The starting design is a nanobody (VHH) of 126 residues, set against an N-sulphoglucosamine sulphohydrolase C-terminal domain-containing protein from Protostomia.

The target, possibly just one domain of that protein: MGYSMVSRDYRYTEWIGFDTTNFRRNWTNVYARELYNLNSDPREDSNVANSPKYKDLVIALSSRLRELVEN

The starting nanobody: QVQLQESGGGLVAAGGSLRLSCAASGNIDSIQIVGWYRQAPGKERELVASIRKDGGTNYADSVKGRFTISRDNAKNTVYLAMASLKPEDTAVYYCAASLFYLPGRPQDRPHKYDYWGQGTQVTVSS

This is the structural model for those sequences.
Amino acid sequence: MGYSMVSRDYRYTEWIGFDTTNFRRNWTNVYARELYNLNSDPREDSNVANSPKYKDLVIALSSRLRELVEN
Amino acid sequence: QVQLQESGGGLVAAGGSLRLSCAASGNIDSIQIVGWYRQAPGKERELVASIRKDGGTNYADSVKGRFTISRDNAKNTVYLAMASLKPEDTAVYYCAASLFYLPGRPQDRPHKYDYWGQGTQVTVSS
Repeated sequence: MGYSMVSRDYRYTEWIGFDTTNFRRNWTNVYARELYNLNSDPREDSNVANSPKYKDLVIALSSRLRELVEN
Repeated sequence: QVQLQESGGGLVAAGGSLRLSCAASGNIDSIQIVGWYRQAPGKERELVASIRKDGGTNYADSVKGRFTISRDNAKNTVYLAMASLKPEDTAVYYCAASLFYLPGRPQDRPHKYDYWGQGTQVTVSS
């Protein structure tokens, strides 16, 4: 299951597992992340989610995405 | 930081029309979606209409065909044009903005909006 969040500067996506027993999202089972810098890469050709430069940003965006999806 | 100020509320007879304005200031280029909410006495705040930065709109079923949300980018203002008003439309109307848009998901819960105006009263007399 993929969940996305778009701001002025970024599109961030997490691909996560699903708990079929409790019918709930399993945020501990993330099998892919996508992050695109919309200013420097408007065509979204370069996924930077695993770049060391963006590590802290990914953490912050992940936290916000999970809050917005679950609330 | 984003600041929102509503205006245009007031008393209007049933069947009448009114236009609300939501003026935005501050870091307005970061806004992805603006919503109009309303709250009647004893009720929860509910989404009335929203407009995305790309121009996409959404309406509550109770106002479809009567209300129109629009945006004037030169004035940094979002409008809610209300026609065929009913006493049931009586409420405090709030403008809200979010710096995030969630593709393919409902964005009608108030907690998904980061910034809020103070509200403007609309009273529709029968």

We number each chain sequentially, without an antibody scheme. Nothing here has been made or assayed; every structure and binding effect is computed.

The binder's CDR3 lies across a target strand, Tyr3 to Val6, and a helix bearing Arg64, Leu68 and Val69. Binder Tyr101 makes a backbone-to-backbone hydrogen bond with Val6. Around it, binder Phe100 rests on Met5, Ser7 and Arg64, Pro103 on Ser4 and Val6, Arg105 on Tyr3 and Val69, and both Leu102 and Lys112 on Leu68. Binder Asp114 forms a salt bridge with Arg64. From CDR1, Ser30 and Gln32 reach the target's Arg8 and Ser7. This design is our first baseline.

## Glutamine at 105

Does p.Arg105Gln leave the binder's affinity intact? No, predicted affinity actually increases. The arginine sits near target Arg25, positive beside positive, and a neutral glutamine plausibly relieves that repulsion. It keeps the contact with Tyr3 and gives up Val69, which binder Leu102 now picks up. This mutant becomes the baseline.

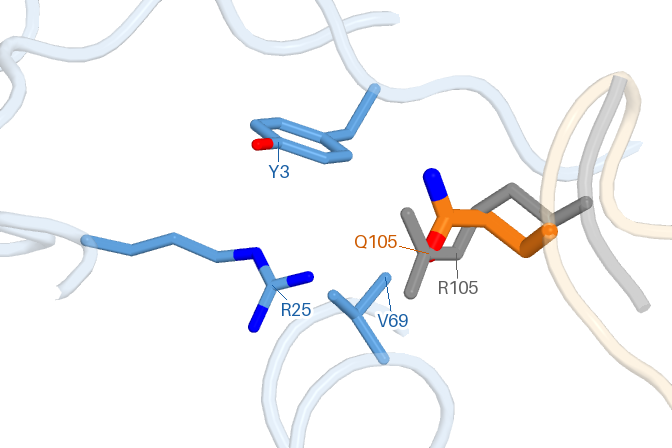
The p.Arg105Gln change, old side chain gray and new one orange, with target Tyr3, Arg25 and Val69 in blue. In every panel, a dashed line is a polar contact in that particular model; some don't hold up in repeat predictions, and the text doesn't count them.

## Leucine at 101

Can you tell whether p.Tyr101Leu, in CDR3, improves or worsens binding? It worsens predicted binding. The backbone bond to target Val6 survives, while neighboring Leu102 trades target Val69 for Met5. The side chain may matter by shaping the loop. We keep tyrosine.

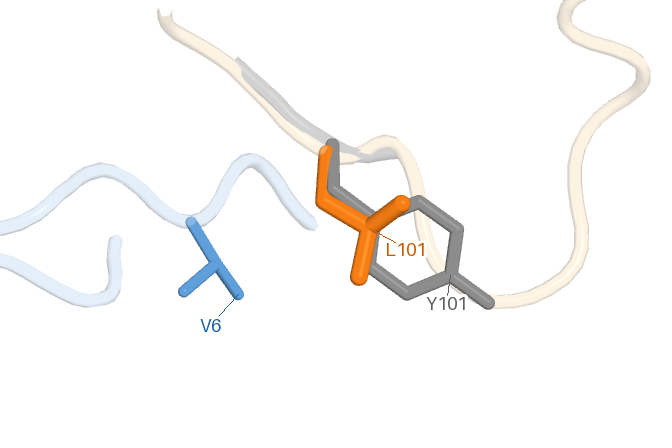
The p.Tyr101Leu change beside target Val6.

## Tyrosine at 105

If p.Gln105Tyr goes in, is the complex more or less stable? Less stable, as modelled. Tyrosine keeps target Tyr3, reaches Val69, and hydrogen-bonds to Arg25 and the Val69 backbone, but binder Leu102 loses Val69. Fitting a ring here may cost more than the added contacts return. Glutamine stays.

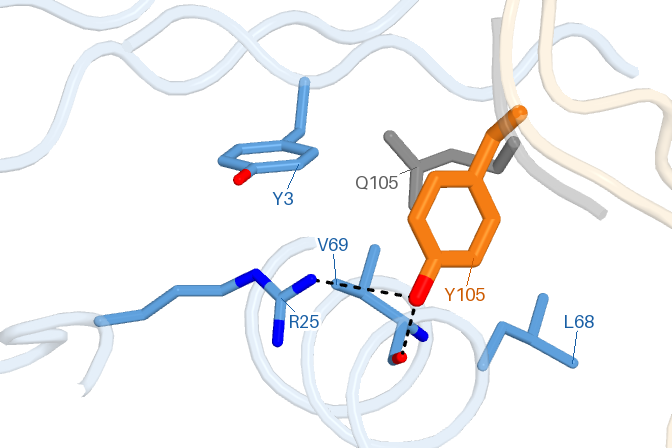
The p.Gln105Tyr change with target Tyr3, Arg25, Leu68 and Val69.

## Tyrosine at 99

Compare p.Leu99Tyr with the baseline: which binds more tightly? The baseline is predicted to. This CDR3 leucine only grazes target Val6 and Ser7, and tyrosine merely brushes Arg8 as well. Elsewhere, binder Leu102 swaps Val69 for Met5, and binder His111 replaces Arg109 in bonding to the target's Asn71 backbone. The ring seems to disturb the loop, and we leave it out.

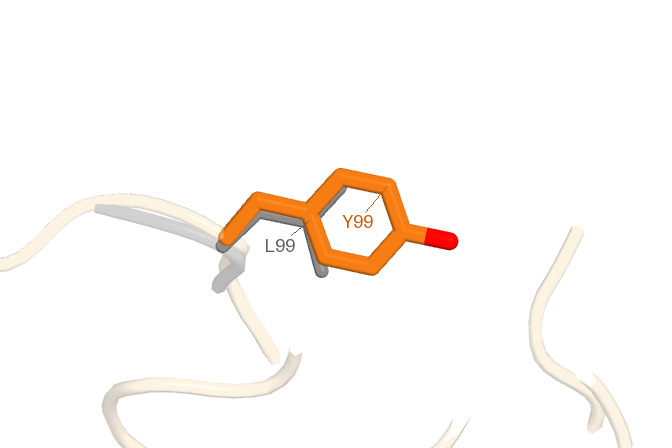
The p.Leu99Tyr change, with no target residue near enough to draw.

## Aspartate at 32

Does p.Gln32Asp enhance binding? No, it sharply reduces predicted binding. The CDR1 glutamine lies against target Ser7, and the mutant has no reliable placement on the target, so we cannot read its contacts. A shorter, charged side chain may be a poor substitute, even with target Arg8 nearby. The baseline stands.

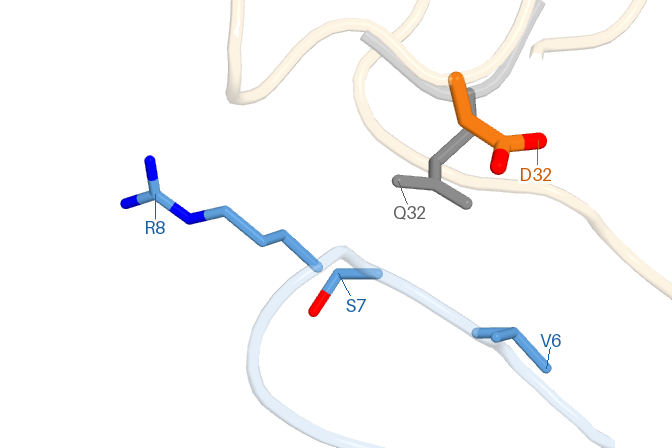
The p.Gln32Asp change with target Val6, Ser7 and Arg8.

## Tryptophan at 101

What does p.Tyr101Trp do to binding strength? Predicted strength is essentially unaffected. Tryptophan retains the backbone bond to target Val6 and also leans on that residue, while binder His111 gains contact with Asn71. Another aromatic ring appears acceptable, but with no clear advantage we keep tyrosine.

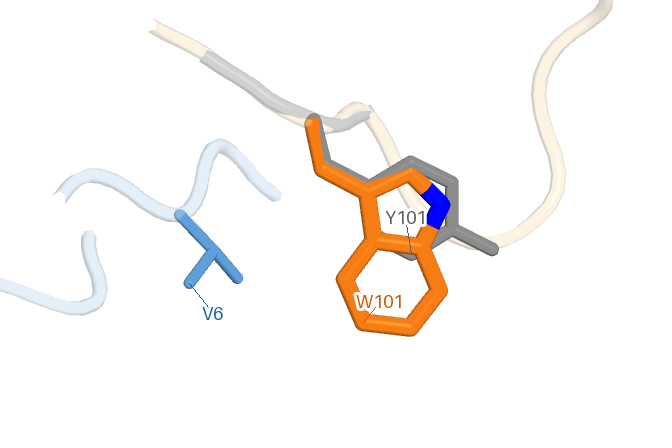
The p.Tyr101Trp change beside target Val6.

## Alanine at 98

Does affinity come through p.Ser98Ala unchanged? No, computed affinity rises. Neither serine nor alanine at this CDR3 position holds any lasting contact with the target. Elsewhere, binder Leu102 gains Met5 and His111 gains Asn71, while Ser30 loses its hydrogen bond to Arg8. The benefit is presumably indirect, with a small nonpolar side chain helping the loop settle. The baseline now carries Ala98 and Gln105.

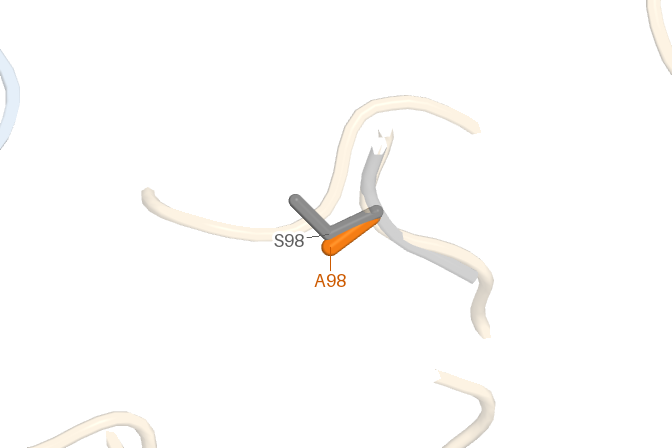
The p.Ser98Ala change, too far from the target for any of its residues to appear.

## Leucine at 101, with Ala98

On this baseline, does p.Tyr101Leu improve or worsen binding? It greatly worsens predicted binding. The backbone bond to target Val6 remains, and the contacts offer no explanation. Evidently that bond alone does not make a residue suitable here. Tyrosine stays.

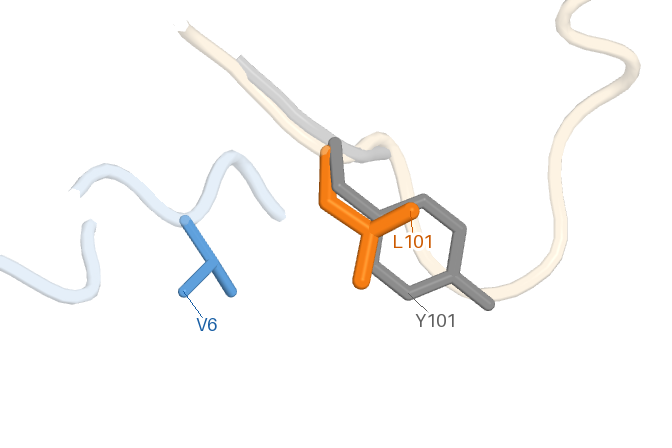
The p.Tyr101Leu change on the Ala98 baseline, beside target Val6.

## Leucine at 103

With p.Pro103Leu, would the complex be more or less stable? Much less stable, by prediction. Like proline, leucine touches target Ser4 and Val6, and it adds a backbone bond to Ser4, helped by the amide hydrogen that proline lacks. Binder Tyr101 gains packing against Val6, but CDR1's Asn27 loses a hydrogen bond to Arg8. Proline's rigidity may be worth more than the new bond, and we retain it.

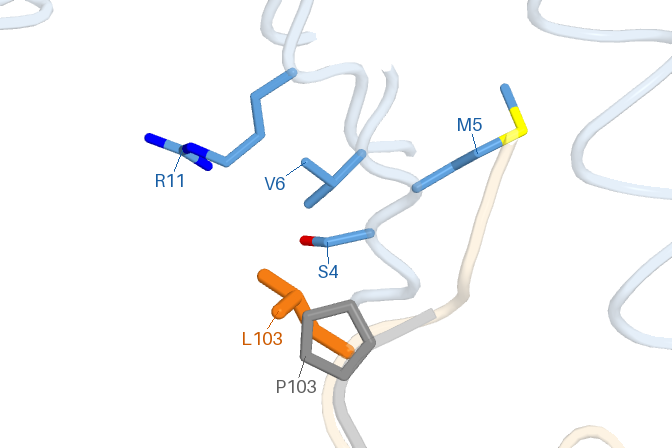
The p.Pro103Leu change with target Ser4, Met5, Val6 and Arg11.

## Valine at 101

Which binds more tightly, p.Tyr101Val or the baseline? The baseline, by a wide predicted margin. Valine generally suits strands, and it preserves the backbone bond to target Val6. Like leucine, though, it lacks the broad ring that may support this loop. We discard it.

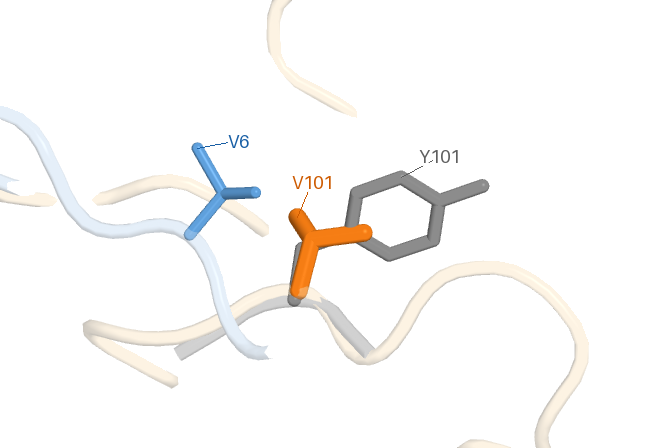
The p.Tyr101Val change beside target Val6.

## Phenylalanine at 102

Does p.Leu102Phe strengthen binding? No, it weakens modelled binding greatly. Leucine fits among target Met5, Leu68 and Val69, between strand and helix. Phenylalanine keeps Met5 and Leu68 but exchanges Val69 for Leu65. Binder Phe100 loses contact with Leu68 and Lys112 loses a bond to its backbone, while His111 moves onto Leu68 and Arg109 onto Asn71. This reshuffling suggests a ring too bulky for the space, so leucine stays.

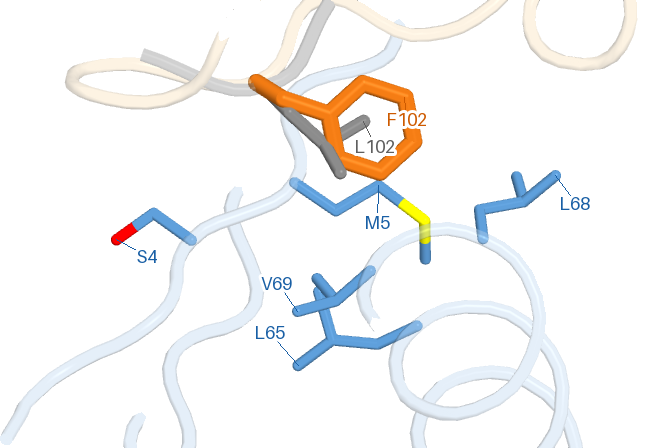
The p.Leu102Phe change among target Ser4, Met5, Leu65, Leu68 and Val69.

## Tyrosine at 114

How does p.Asp114Tyr affect binding strength? Predicted strength falls steeply. The CDR3 aspartate pairs with target Arg64, and the mutant cannot be docked with confidence. Losing the salt bridge is a likely cause, though the added bulk could contribute. We keep aspartate.

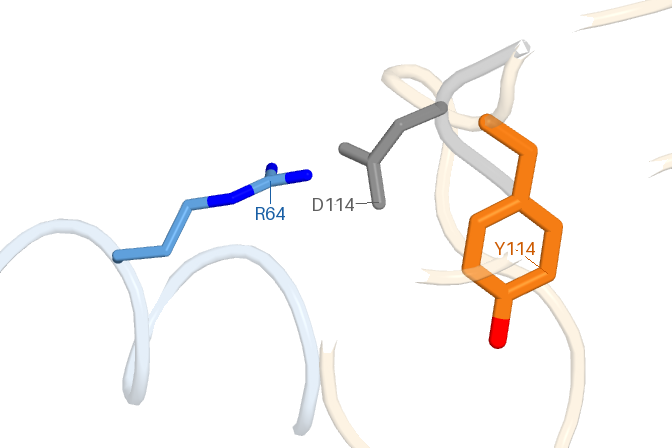
The p.Asp114Tyr mutant laid onto the baseline's pose, with target Arg64.

## Lysine at 101

Does p.Tyr101Lys preserve affinity? No, predicted affinity drops. Lysine maintains the backbone bond and lies against target Val6, much as tryptophan does. Since tryptophan holds level, the difference may lie in lysine's charge or its lack of a rigid ring. The baseline is unchanged.

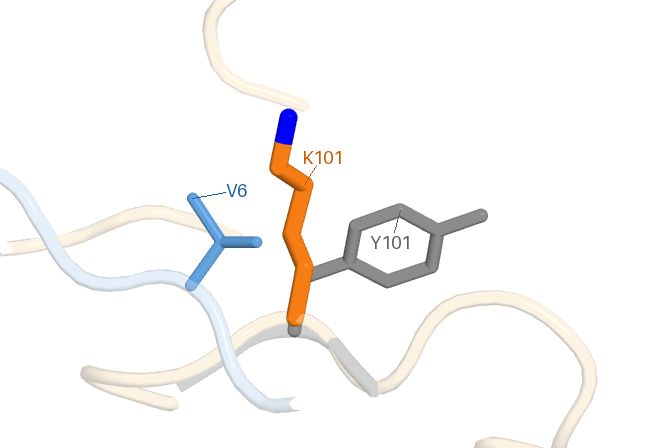
The p.Tyr101Lys change beside target Val6.

## Histidine at 99

Is binding better or worse with p.Leu99His? Far worse, as computed. Histidine skims target Val6 and Ser7 just as leucine does, but binder Asn27 loses its bond to Arg8. Taken with the tyrosine mutant, this suggests that polar rings fit poorly where leucine supports the binder's own loops. We keep leucine.

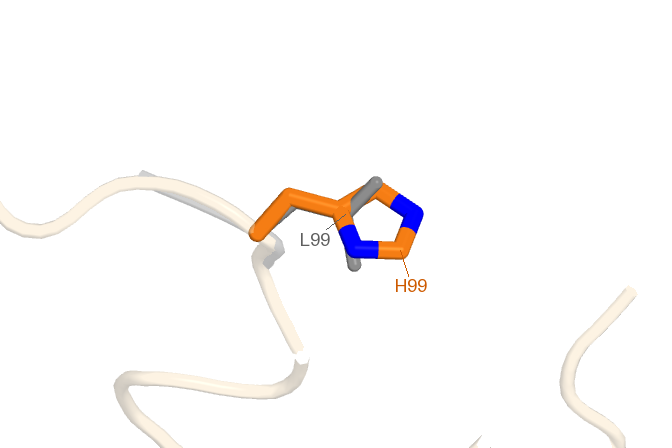
The p.Leu99His change, with no target residue within drawing range.

## Phenylalanine at 105

Would p.Gln105Phe make the complex more or less stable? The prediction is less stable. Phenylalanine adds target Val69 to the existing Tyr3 contact. Arginine, tyrosine and phenylalanine all reach Val69 and all trail glutamine, so size may matter here as well as charge. Glutamine remains.

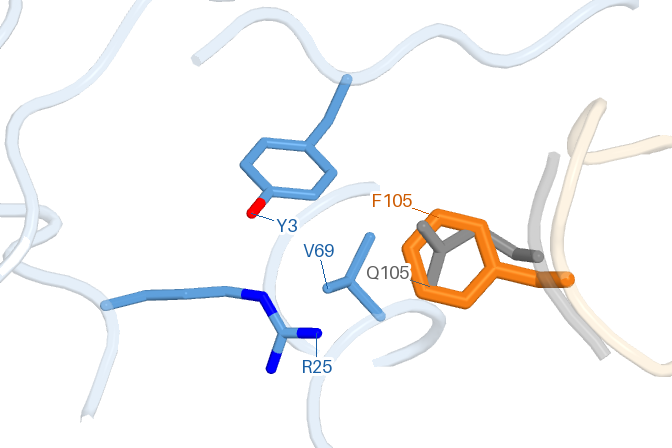
The p.Gln105Phe change with target Tyr3, Arg25 and Val69.

## Glycine at 102

Set p.Leu102Gly against the baseline: which holds the target more tightly? The baseline is expected to, by far. Glycine removes the side chain that meets target Met5, Leu68 and Val69, and no dependable binding arrangement emerges. It probably both empties that hydrophobic space and loosens the loop. We keep leucine.

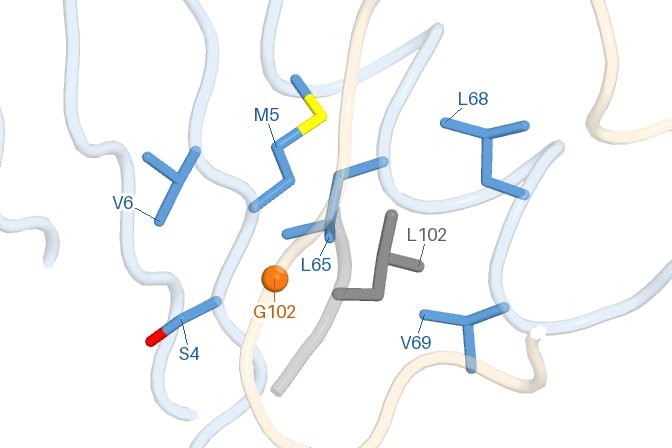
The p.Leu102Gly mutant laid onto the baseline's pose, with target Ser4, Met5, Val6, Leu65, Leu68 and Val69.

## Glutamine at 112

Does p.Lys112Gln enhance binding? Yes, it enhances predicted binding. Both lysine and glutamine at this CDR3 position rest on target Leu68 and hydrogen-bond to its backbone. What differs is binder Arg109, which gains bonds to the backbone of Leu68, Val69 and Glu70. The end of a helix exposes carbonyl oxygens, and removing a nearby positive charge may let the arginine settle over them. We carry Gln112 forward.

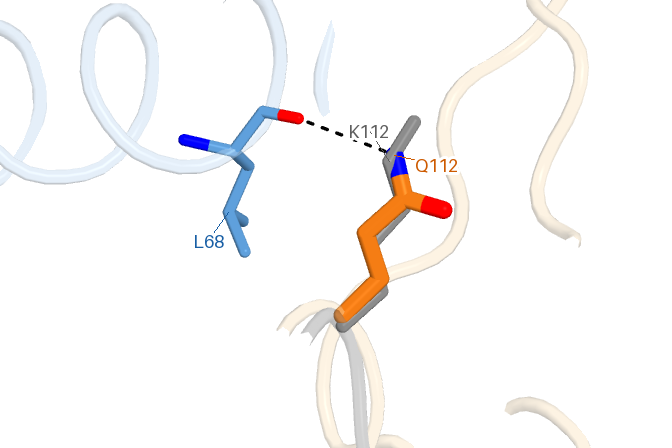
The p.Lys112Gln change beside target Leu68.

## Leucine at 101, with Gln112

What is the effect of p.Tyr101Leu on binding strength now? Predicted strength decreases greatly. Tyrosine pairs with the target's Val6 backbone, whereas this mutant yields no trustworthy pose to inspect. Leucine falls short on each baseline where we see it, consistent with a need for an aromatic ring. Tyrosine stays.

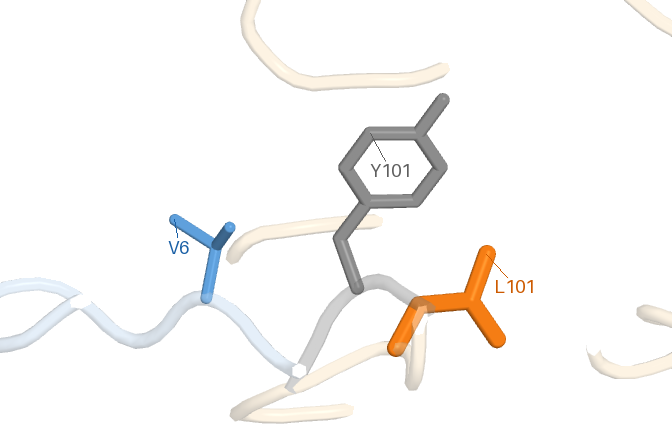
The p.Tyr101Leu mutant laid onto the Gln112 baseline's pose, with target Val6.

## The resulting design

The best design combines p.Ser98Ala, p.Arg105Gln and p.Lys112Gln. Its predicted binding is far better than the starting design's, and its interface is modelled with confidence.

Its sequence: QVQLQESGGGLVAAGGSLRLSCAASGNIDSIQIVGWYRQAPGKERELVASIRKDGGTNYADSVKGRFTISRDNAKNTVYLAMASLKPEDTAVYYCAAALFYLPGQPQDRPHQYDYWGQGTQVTVSS

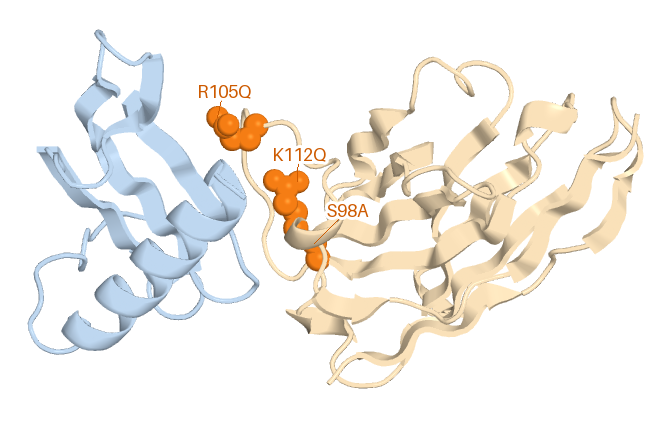
The whole final complex, target pale blue and binder pale orange, with the side chains that differ from the start as orange spheres.

So what does this target want? Along its strand, the predictions favor backbone pairing with Val6 from an aromatic residue at binder position 101, tyrosine or tryptophan, with proline at 103. Between strand and helix they favor leucine at 102, against Met5 and Leu68. Binder Phe100 covers the same patch, though no mutant tests it.

Around that core, they favor Asp114 opposite target Arg64, Gln32 against Ser7, and neutral glutamines at 105, by Tyr3, and 112, by Leu68. Binder Arg109 and His111, also untested, hold the end of the target chain, and Asn27 reaches Arg8. With little or no direct contact, Ala98 and Leu99 are preferred, probably for loop shape.

The predictions argue against arginine near target Arg25, rings at binder positions 99, 102 and 105, glycine at 102, aspartate at 32, tyrosine at 114, and leucine, valine or lysine at 101. They also warn against judging a change by its new contacts, since neither the extra bonds at 105 nor the one at 103 brings better modelled binding.